# Fitting an antibody to the strands of Rof

A glutamate sits on a strand of Rof, a transcriptional antiterminator from Methylotuvimicrobium, with lysine and arginine side chains for neighbours. The antibody Fv we start from lays a phenylalanine across this charged patch.

Target sequence: MKNQPIACEFHDYIEIACMYGYRVKLMLTEHRIVEGKATDILTEQDKREFLVIDNGERQKVELSEIVEMETRTPGAKFQNIRFK

Starting Fv: VH: EVQLVESGGGLVKPGGSLRLSCAASGFTISIYAMHWVRQAPGKGLEWVSSISGAFGDIYYADSVKGRFTISRDNSGNSLFLQMNSLRVEDTAVYYCARTNYYYSSGSDPSNNFNWGQGTLVTVSS VL: QSVLTQTPSASGTPGQRVTISCSGSRSNMESVTIYWFQQFPGAAPQLLIYRNNRRASGVPARFSGSKSDTSASLAISGLRSEDEAHYYCAATVFSKPVWVFGGGTKVTVL

This is the structural model for those sequences.
Amino acid sequence: MKNQPIACEFHDYIEIACMYGYRVKLMLTEHRIVEGKATDILTEQDKREFLVIDNGERQKVELSEIVEMETRTPGAKFQNIRFK
Amino acid sequence: EVQLVESGGGLVKPGGSLRLSCAASGFTISIYAMHWVRQAPGKGLEWVSSISGAFGDIYYADSVKGRFTISRDNSGNSLFLQMNSLRVEDTAVYYCARTNYYYSSGSDPSNNFNWGQGTLVTVSS
Amino acid sequence: QSVLTQTPSASGTPGQRVTISCSGSRSNMESVTIYWFQQFPGAAPQLLIYRNNRRASGVPARFSGSKSDTSASLAISGLRSEDEAHYYCAATVFSKPVWVFGGGTKVTVL
Repeated sequence: MKNQPIACEFHDYIEIACMYGYRVKLMLTEHRIVEGKATDILTEQDKREFLVIDNGERQKVELSEIVEMETRTPGAKFQNIRFK
Repeated sequence: EVQLVESGGGLVKPGGSLRLSCAASGFTISIYAMHWVRQAPGKGLEWVSSISGAFGDIYYADSVKGRFTISRDNSGNSLFLQMNSLRVEDTAVYYCARTNYYYSSGSDPSNNFNWGQGTLVTVSS
Repeated sequence: QSVLTQTPSASGTPGQRVTISCSGSRSNMESVTIYWFQQFPGAAPQLLIYRNNRRASGVPARFSGSKSDTSASLAISGLRSEDEAHYYCAATVFSKPVWVFGGGTKVTVL
């Protein structure tokens, strides 16, 4: 599996989502979906970055696996960001 | 252990109504996609309806749209299917199902699709 | 509308390899992920393969799945009498929990 960092522009969208606590629907590789509130970005020892989603459980989503992020928060600064 | 137990099936006349229930245990119902899938006697599986995880978006097969209503009670950890204007072709075993849509590097302790045991709905005059 | 087509039956003797196909149009197959379910008479279906080619917990390695742009396949190597069942493919749309099931394949062990 190739670990490729995402473009700075896409990282900025994720940071904004965490800053304002946006409710997001993430479409991931292998046709997976995660829904919930964006709360944090974590970096692990191997430098992989994860978006933390709270939906009643605390879930980590590796940034390199995000295909699209849809915001569901009313008044959000963006609506749909396609990463890949 | 994930468990799904359906109830509420029975015999009903065409045009009648039934409400199916699915009691969920071993997981929090509100964060998973939940489904109703039916199987007419001697026939294959047919998707009926789904409700998505945390956001609760609702989807229906064309054959039931306008007649069936999916809902859930998060505090009671239960899924429901209100079936109105029932037709003979709605006769089937109705299964409750769960899909795990999580991405996890190892936090999903179960397989990605779980079935209940089904409840029989018979629509007959 | 279901557009997944399965052959109605397949058979083999113990030890043989049996392959079940599940086909749809190219546009239908490109945006979906494939699941396989096993159903014994009188029982609820059980998950066998998820996300095209991953075995569910407890499923023997003799079961394998694959997917192309137009079709998906389930292979049973080393066929055993307990594999006699109906097998269903199902597809889900990438962005929504909407499902389409194939018509099912009855596998008979001779």

Every structure and binding effect here is computed rather than measured. HC and LC mark the antibody's heavy and light chains, each numbered sequentially rather than by an antibody scheme. Each trial makes substitutions in the running best and is compared with it.

## The HC aromatics and the LC loops

The short version for trial 1, HC Phe55→Tyr/HC Tyr102→Ile: binding is predicted to worsen. HC Phe55, in CDR-H2, lies against target Arg23, Val24, Lys25, Gly36, Arg72 and that glutamate, Glu35. HC Tyr102, in CDR-H3, hydrogen bonds to target Glu57 and rests on Gln59. The variant cannot be placed reliably, so either the added hydroxyl or the lost tyrosine could be responsible.

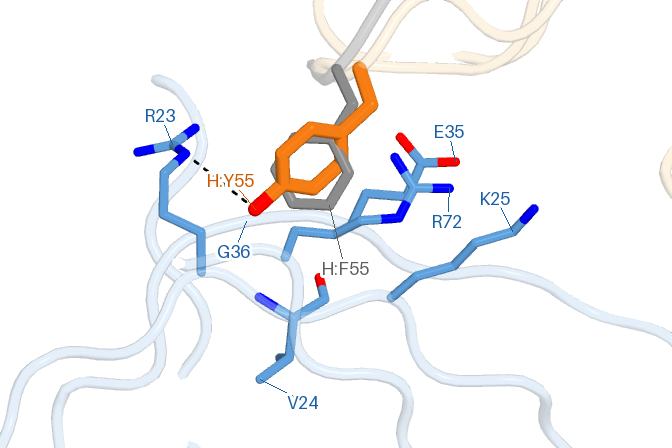
HC Phe55→Tyr, with the old side chain gray, the new one orange, and target residues including Lys25, Glu35 and Arg72 blue. Dashes in these pictures mark polar contacts in a single prediction; the discussion ignores those that don't recur across predictions.

If LC Val32→Ile/LC Ser95→Gly is introduced, as in trial 2, the predicted verdict is a large improvement, and this becomes the running best. Locally little changes: LC residue 32 still grazes target His31, and the backbone of LC residue 95 still bonds to target Lys25. Elsewhere, hydrogen bonds appear from HC Tyr32 to target Glu57 and from the LC Ser31 backbone to target His31. Glycine's flexibility may help the loops settle, but neither substitution is tested alone.

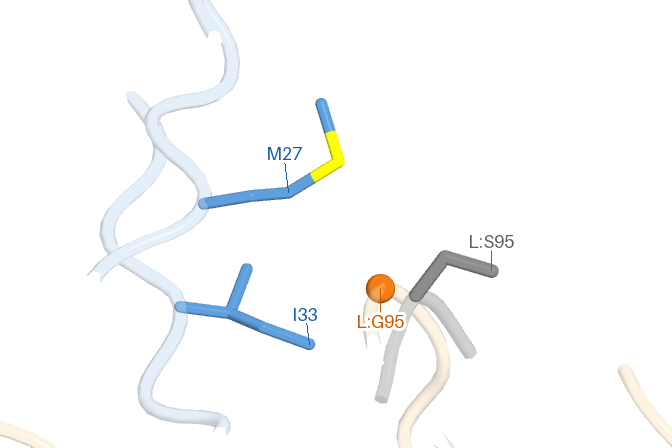
LC Ser95→Gly beside target Met27 and Ile33.

In trial 3, the HC Phe55→Gly/HC Tyr101→Asp/LC Arg54→Glu variant is predicted to bind far less tightly than the running best. It loses the phenyl ring over target Glu35, the tyrosine against target Arg32 and Ile33, and the arginine that forms a salt bridge with target Glu30. No dependable complex emerges; lost packing and charge repulsion are both plausible causes.

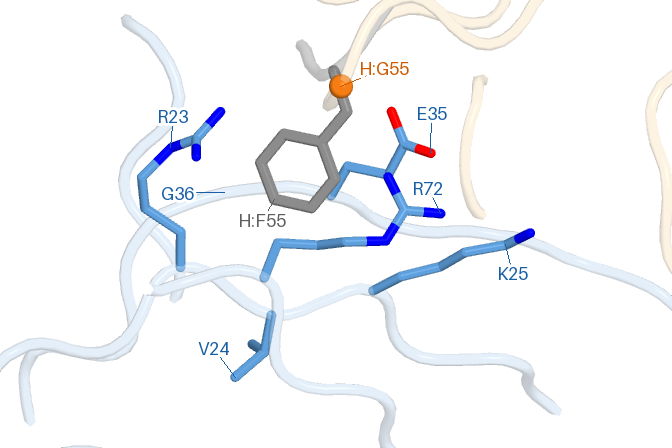
HC Phe55→Gly laid onto the earlier pose, near target Lys25, Glu35 and Arg72.

Trial 4's HC Ser52→Ile/LC Arg51→Ser variant is one to drop, with far worse computed binding. In the running best, HC Ser52 hydrogen bonds to target Glu35, while LC Arg51 pairs with target Glu30 and leans on Arg32. The new arrangement is uncertain, but isoleucine has no hydroxyl and serine no charge to reproduce those bonds.

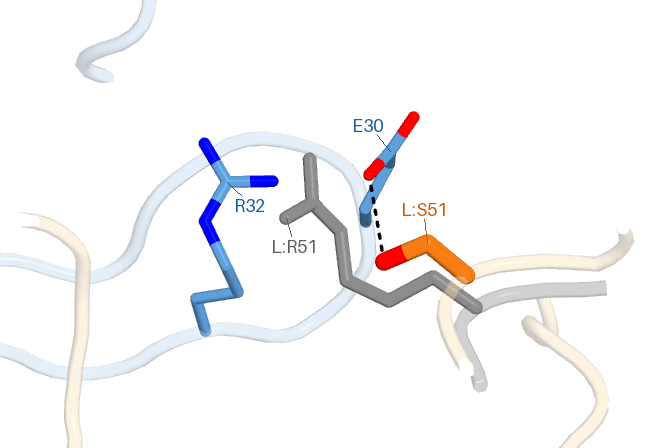
LC Arg51→Ser with target Glu30 and Arg32.

## CDR-L3 and CDR-H3 around target His31

Following LC Thr92→Ala/LC Phe94→Pro in trial 5, predicted binding is reduced. LC Thr92 bonds to target His31 through both side chain and backbone, whereas alanine makes no lasting contact. LC Phe94 covers target Met27, His31 and Val67, whereas proline reaches only His31. Uncovering that largely hydrophobic patch probably contributes.

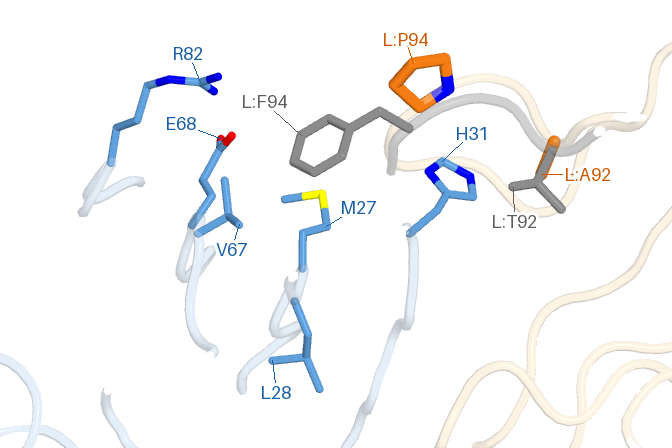
LC Phe94→Pro/LC Thr92→Ala near target Met27, His31 and Val67.

The short version for trial 6, HC Tyr101→His/LC Arg54→Lys: no change is expected, and the running best stays. Histidine lies against target Arg32 and Ile33 as tyrosine does, but lysine lets go of target Glu30 despite keeping the positive charge. Both substitutions could be neutral, or their effects could cancel.

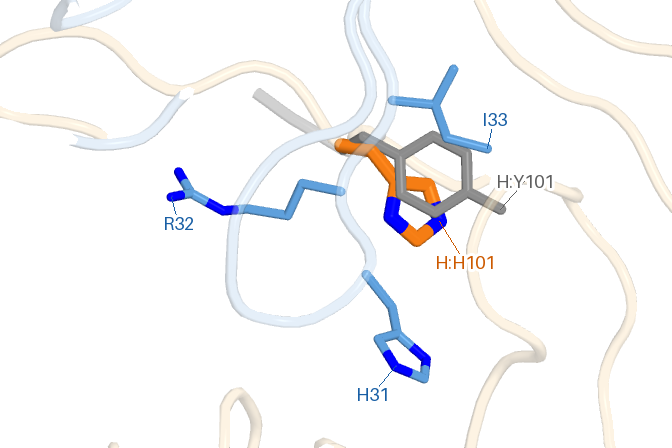
HC Tyr101→His alongside target His31, Arg32 and Ile33.

If HC Ser104→Thr/LC Phe94→Tyr is introduced, in trial 7, the computed verdict is improvement, and both carry forward. HC residue 104 has no persistent target contact in either form. LC Tyr94 keeps the ring's packing and adds hydrogen bonds to target Glu68 and Arg82. That makes it the likelier contributor, since tyrosine suits a hydrophobic patch with a polar rim.

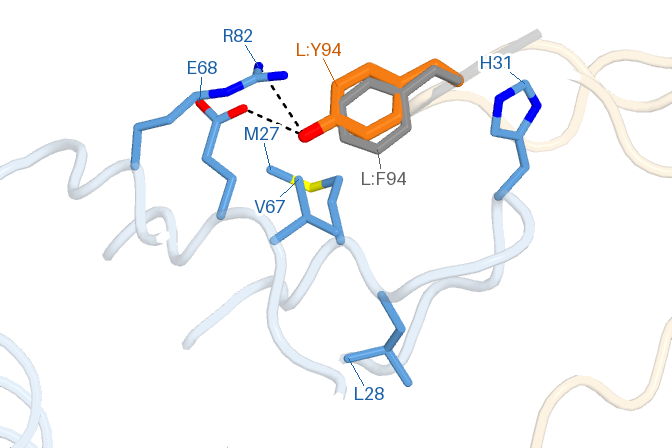
LC Phe94→Tyr among target Met27, His31, Val67, Glu68 and Arg82.

In trial 8, the HC Pro109→Asp/LC Val93→Lys/LC Pro97→Asp variant is predicted to bind more tightly and becomes the running best. Before and after, HC residue 109 has no steady partner, and LC residues 93 and 97 only skim target His31 and Ile33, respectively. Elsewhere, HC Asp57 gains a salt bridge to target Lys25, while LC Tyr94 loses its bond to target Arg82. The benefit may be indirect, perhaps through loop shape.

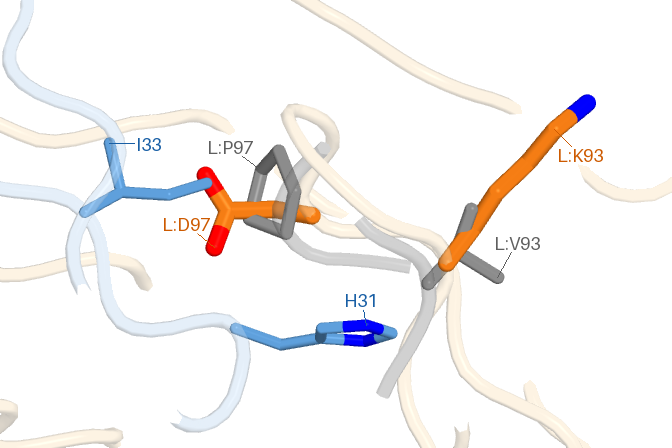
LC Val93→Lys/LC Pro97→Asp near target His31 and Ile33.

Trial 9's HC Gly56→Ser/LC Gly95→Leu/LC Asp97→Ala variant is a discard, expected to bind far worse. Beforehand, HC Gly56 and LC Asp97 merely brush the target, and LC Gly95 bonds to target Lys25 through its backbone. Afterwards there is no trustworthy pose. The two glycines may allow tight turns or close approaches that these side chains obstruct.

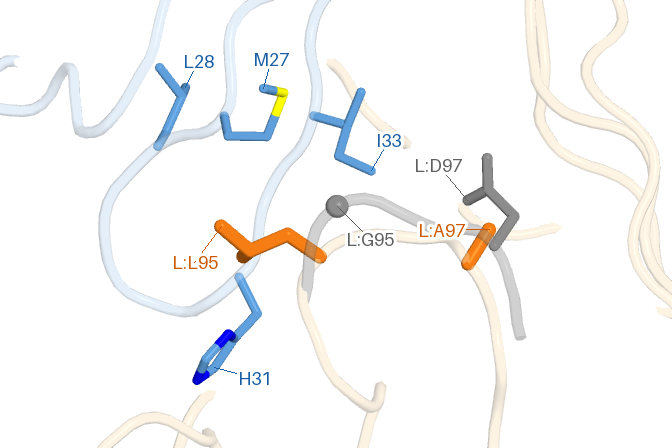
LC Gly95→Leu/LC Asp97→Ala with target Met27, Leu28, His31 and Ile33.

## Along the target from Glu30 to Glu35

Following HC Tyr32→Asn/HC Phe55→Arg in trial 10, modelled binding is sharply reduced. By now HC Tyr32 only grazes target Glu57, while HC Phe55 retains its broad footprint. The variant finds no convincing placement, possibly because arginine brings positive charge toward target Arg23, Lys25 and Arg72.

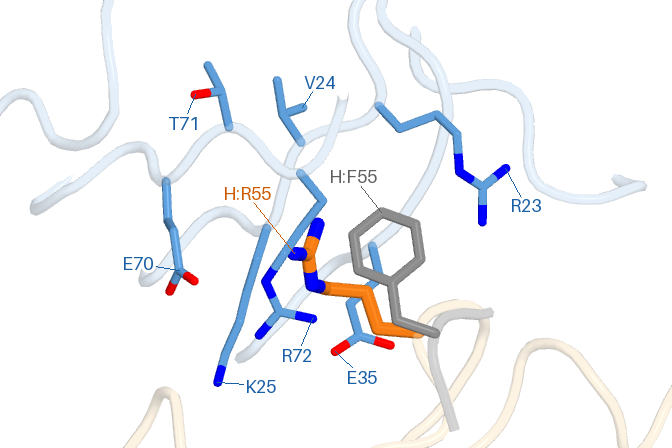
HC Phe55→Arg superimposed on the earlier pose, near target Arg23, Lys25, Glu35 and Arg72.

The short version for trial 11, HC Phe55→Arg/LC Arg54→Ser: much worse predicted binding. The same ring is removed, this time along with the salt bridge to target Glu30, and again the complex is unresolved. The shared substitution casts suspicion on HC Arg55 without isolating it.

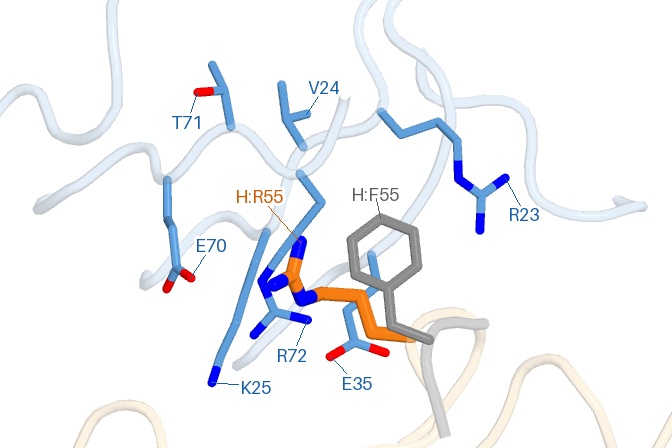
HC Phe55→Arg overlaid on the earlier pose, with target Arg23, Val24, Glu35 and Arg72.

If HC Tyr101→His is introduced alone, in trial 12, the predicted verdict is improvement, giving a new running best. Histidine keeps the packing against target Arg32 and Ile33 and adds a hydrogen bond to the Ile33 backbone, while its own backbone bonds to Arg32. A compact ring with polar nitrogens seems to suit this strand. In trial 6, LC Lys54 may have masked the benefit, although the surrounding design also differed.

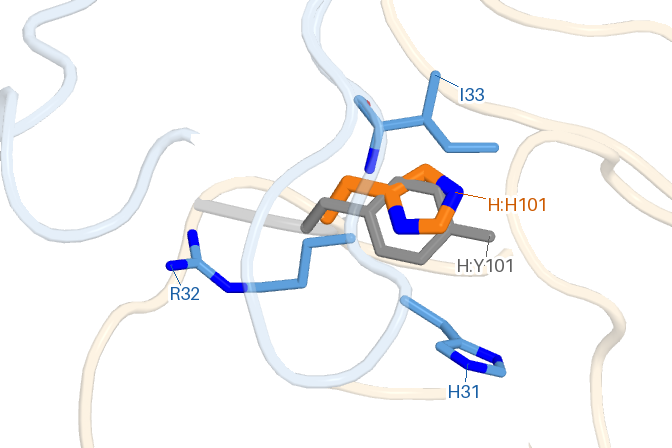
HC Tyr101→His next to target His31, Arg32 and Ile33.

In trial 13, the HC Ser52→Lys/LC Arg51→Leu variant is computed to bind far less tightly. It gives up the serine that bonds to target Glu35 and the arginine lying against target Glu30 and Arg32. No reliable model shows what replaces those contacts.

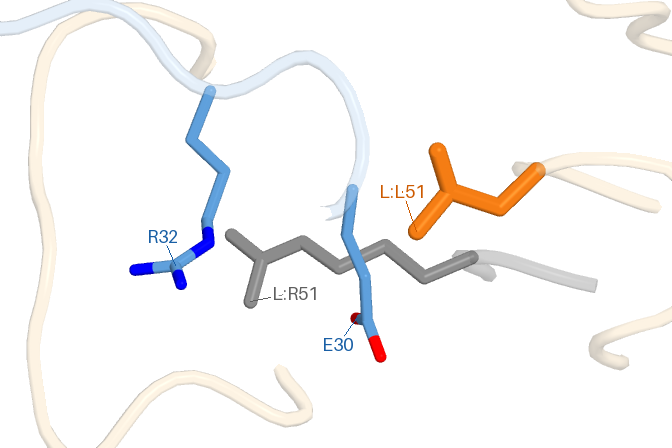
LC Arg51→Leu beside target Glu30 and Arg32.

Trial 14's variant, HC Ser52→Lys alone, is one to drop, with far worse predicted binding. Lysine might look like a natural partner for target Glu35, yet swapping it for the hydrogen-bonding serine is enough to leave no credible pose. The position probably has room only for a small donor, which also fits trial 4's isoleucine.

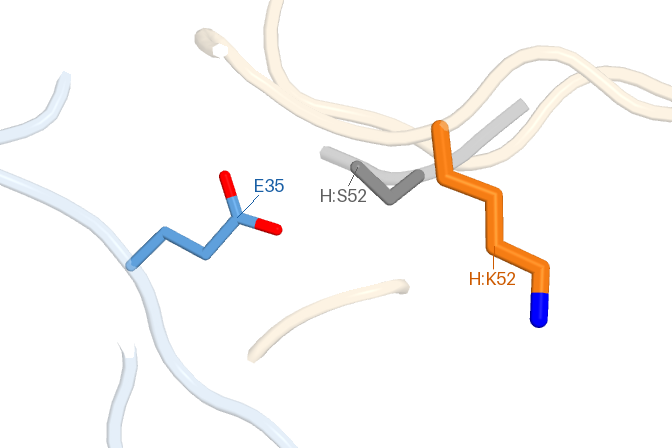
HC Ser52→Lys with target Glu35.

Following HC Asp57→Ser in trial 15, expected binding is greatly reduced. The aspartate sits near the like charge of target Glu35 but forms salt bridges with target Lys25 and Arg72. Serine scarcely reaches Arg72, the pose shifts, and HC Ser52 and HC Gly53 lose their bonds to Glu35. New CDR-H3 contacts do not compensate, suggesting that the bridges hold CDR-H2 in register.

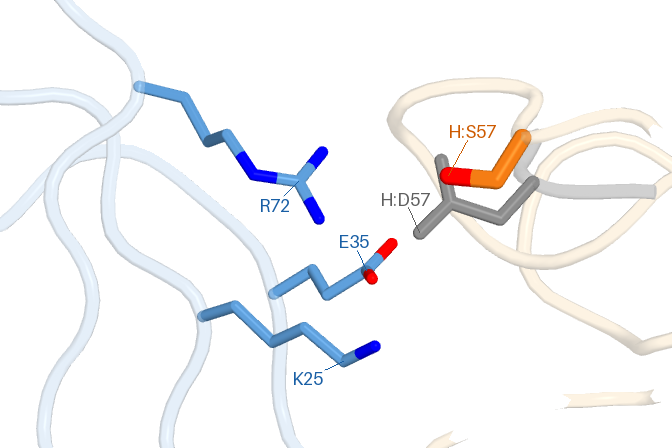
HC Asp57→Ser among target Lys25, Glu35 and Arg72.

## Across the HC loops and the edge of CDR-L3

The short version for trial 16, HC Ile31→Leu/HC His101→Tyr/HC Tyr102→Phe: weaker predicted binding. Leucine preserves the contacts with target Asn55 and Glu57, and both rings keep their packing. However, HC residue 101 loses its hydrogen bonds to target Arg32 and Ile33, and HC residue 102 loses its bond to target Asn55. Those polar losses are the likely cost, in line with trial 12.

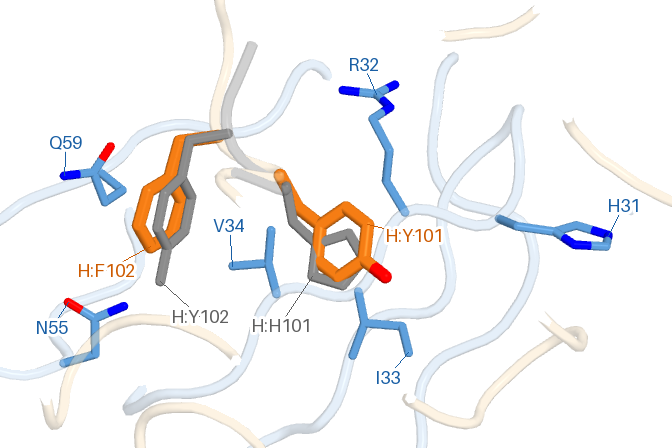
HC His101→Tyr/HC Tyr102→Phe near target Arg32, Ile33, Val34, Asn55 and Gln59.

If HC Ser52→Pro/HC Phe55→Trp/LC Asp97→Leu is introduced, in trial 17, the computed verdict is severe impairment. Proline removes the hydroxyl serving target Glu35, tryptophan may overfill the phenylalanine's seat, and leucine replaces a glancing contact with target Ile33. Without a dependable structure, these effects cannot be separated.

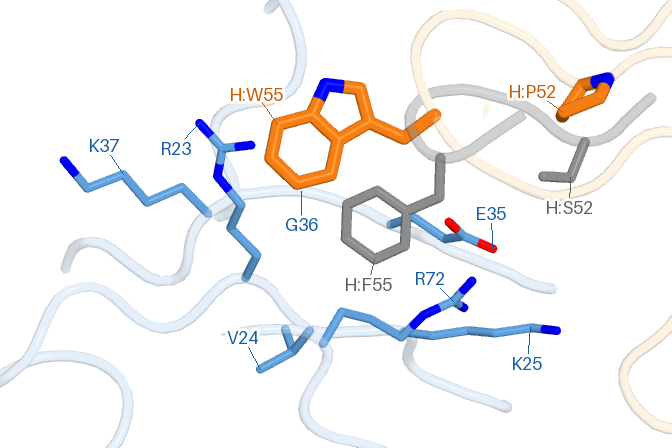
HC Phe55→Trp/HC Ser52→Pro with target Arg23, Lys25, Glu35 and Arg72.

In trial 18, the HC Tyr103→Arg/LC Asp97→Phe variant is predicted to bind far less tightly. HC Tyr103 brushes target Arg32, whereas arginine finds no stable partner. LC Phe97 gains packing against target Ile33, but HC His101 and HC Tyr102 lose their hydrogen bonds. Repulsion from target Arg32 or crowding near Ile33 might be displacing CDR-H3.

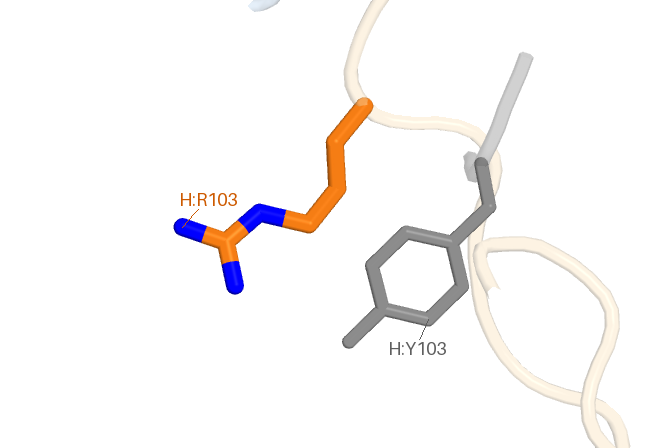
HC Tyr103→Arg, with the old binder laid onto the new pose and no target residue close enough to draw.

## The whole interface

The overall best is the design from trial 12, predicted to bind far better than the start, with a confidently modelled interface. It carries HC Tyr101→His/Ser104→Thr/Pro109→Asp and LC Val32→Ile/Val93→Lys/Phe94→Tyr/Ser95→Gly/Pro97→Asp.

Final Fv: VH: EVQLVESGGGLVKPGGSLRLSCAASGFTISIYAMHWVRQAPGKGLEWVSSISGAFGDIYYADSVKGRFTISRDNSGNSLFLQMNSLRVEDTAVYYCARTNHYYTSGSDDSNNFNWGQGTLVTVSS VL: QSVLTQTPSASGTPGQRVTISCSGSRSNMESITIYWFQQFPGAAPQLLIYRNNRRASGVPARFSGSKSDTSASLAISGLRSEDEAHYYCAATKYGKDVWVFGGGTKVTVL

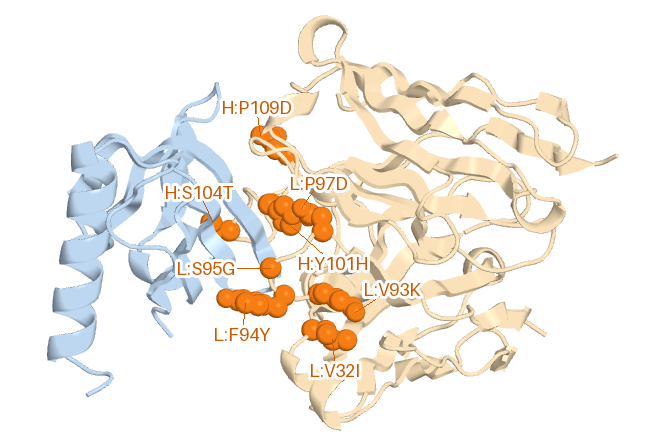
The final complex, with the target pale blue, the binder pale orange, and side chains that differ from the start as orange spheres.

Around target Glu35, the predictions favor a small hydrogen-bond donor at HC Ser52 and an acid at HC Asp57 to bridge target Lys25 and Arg72. Along target Arg32 and Ile33, they favor HC His101, which both packs and hydrogen bonds. Single substitutions support each of these choices.

The other preferences rest on combined substitutions. They point to a plain phenyl ring at HC Phe55, a ring with a hydroxyl at HC Tyr102, and LC Tyr94 covering target Met27, His31 and Val67 while reaching Glu68. They also favor keeping polar LC Thr92 against target His31, glycine at LC position 95, and LC Arg51 and Arg54 beside target Glu30.

The predictions argue against adding bulk at HC Ser52 or the loop glycines, stripping hydrogen-bonding groups from CDR-H3, and choosing a charge to suit target Glu35 while overlooking its basic neighbours.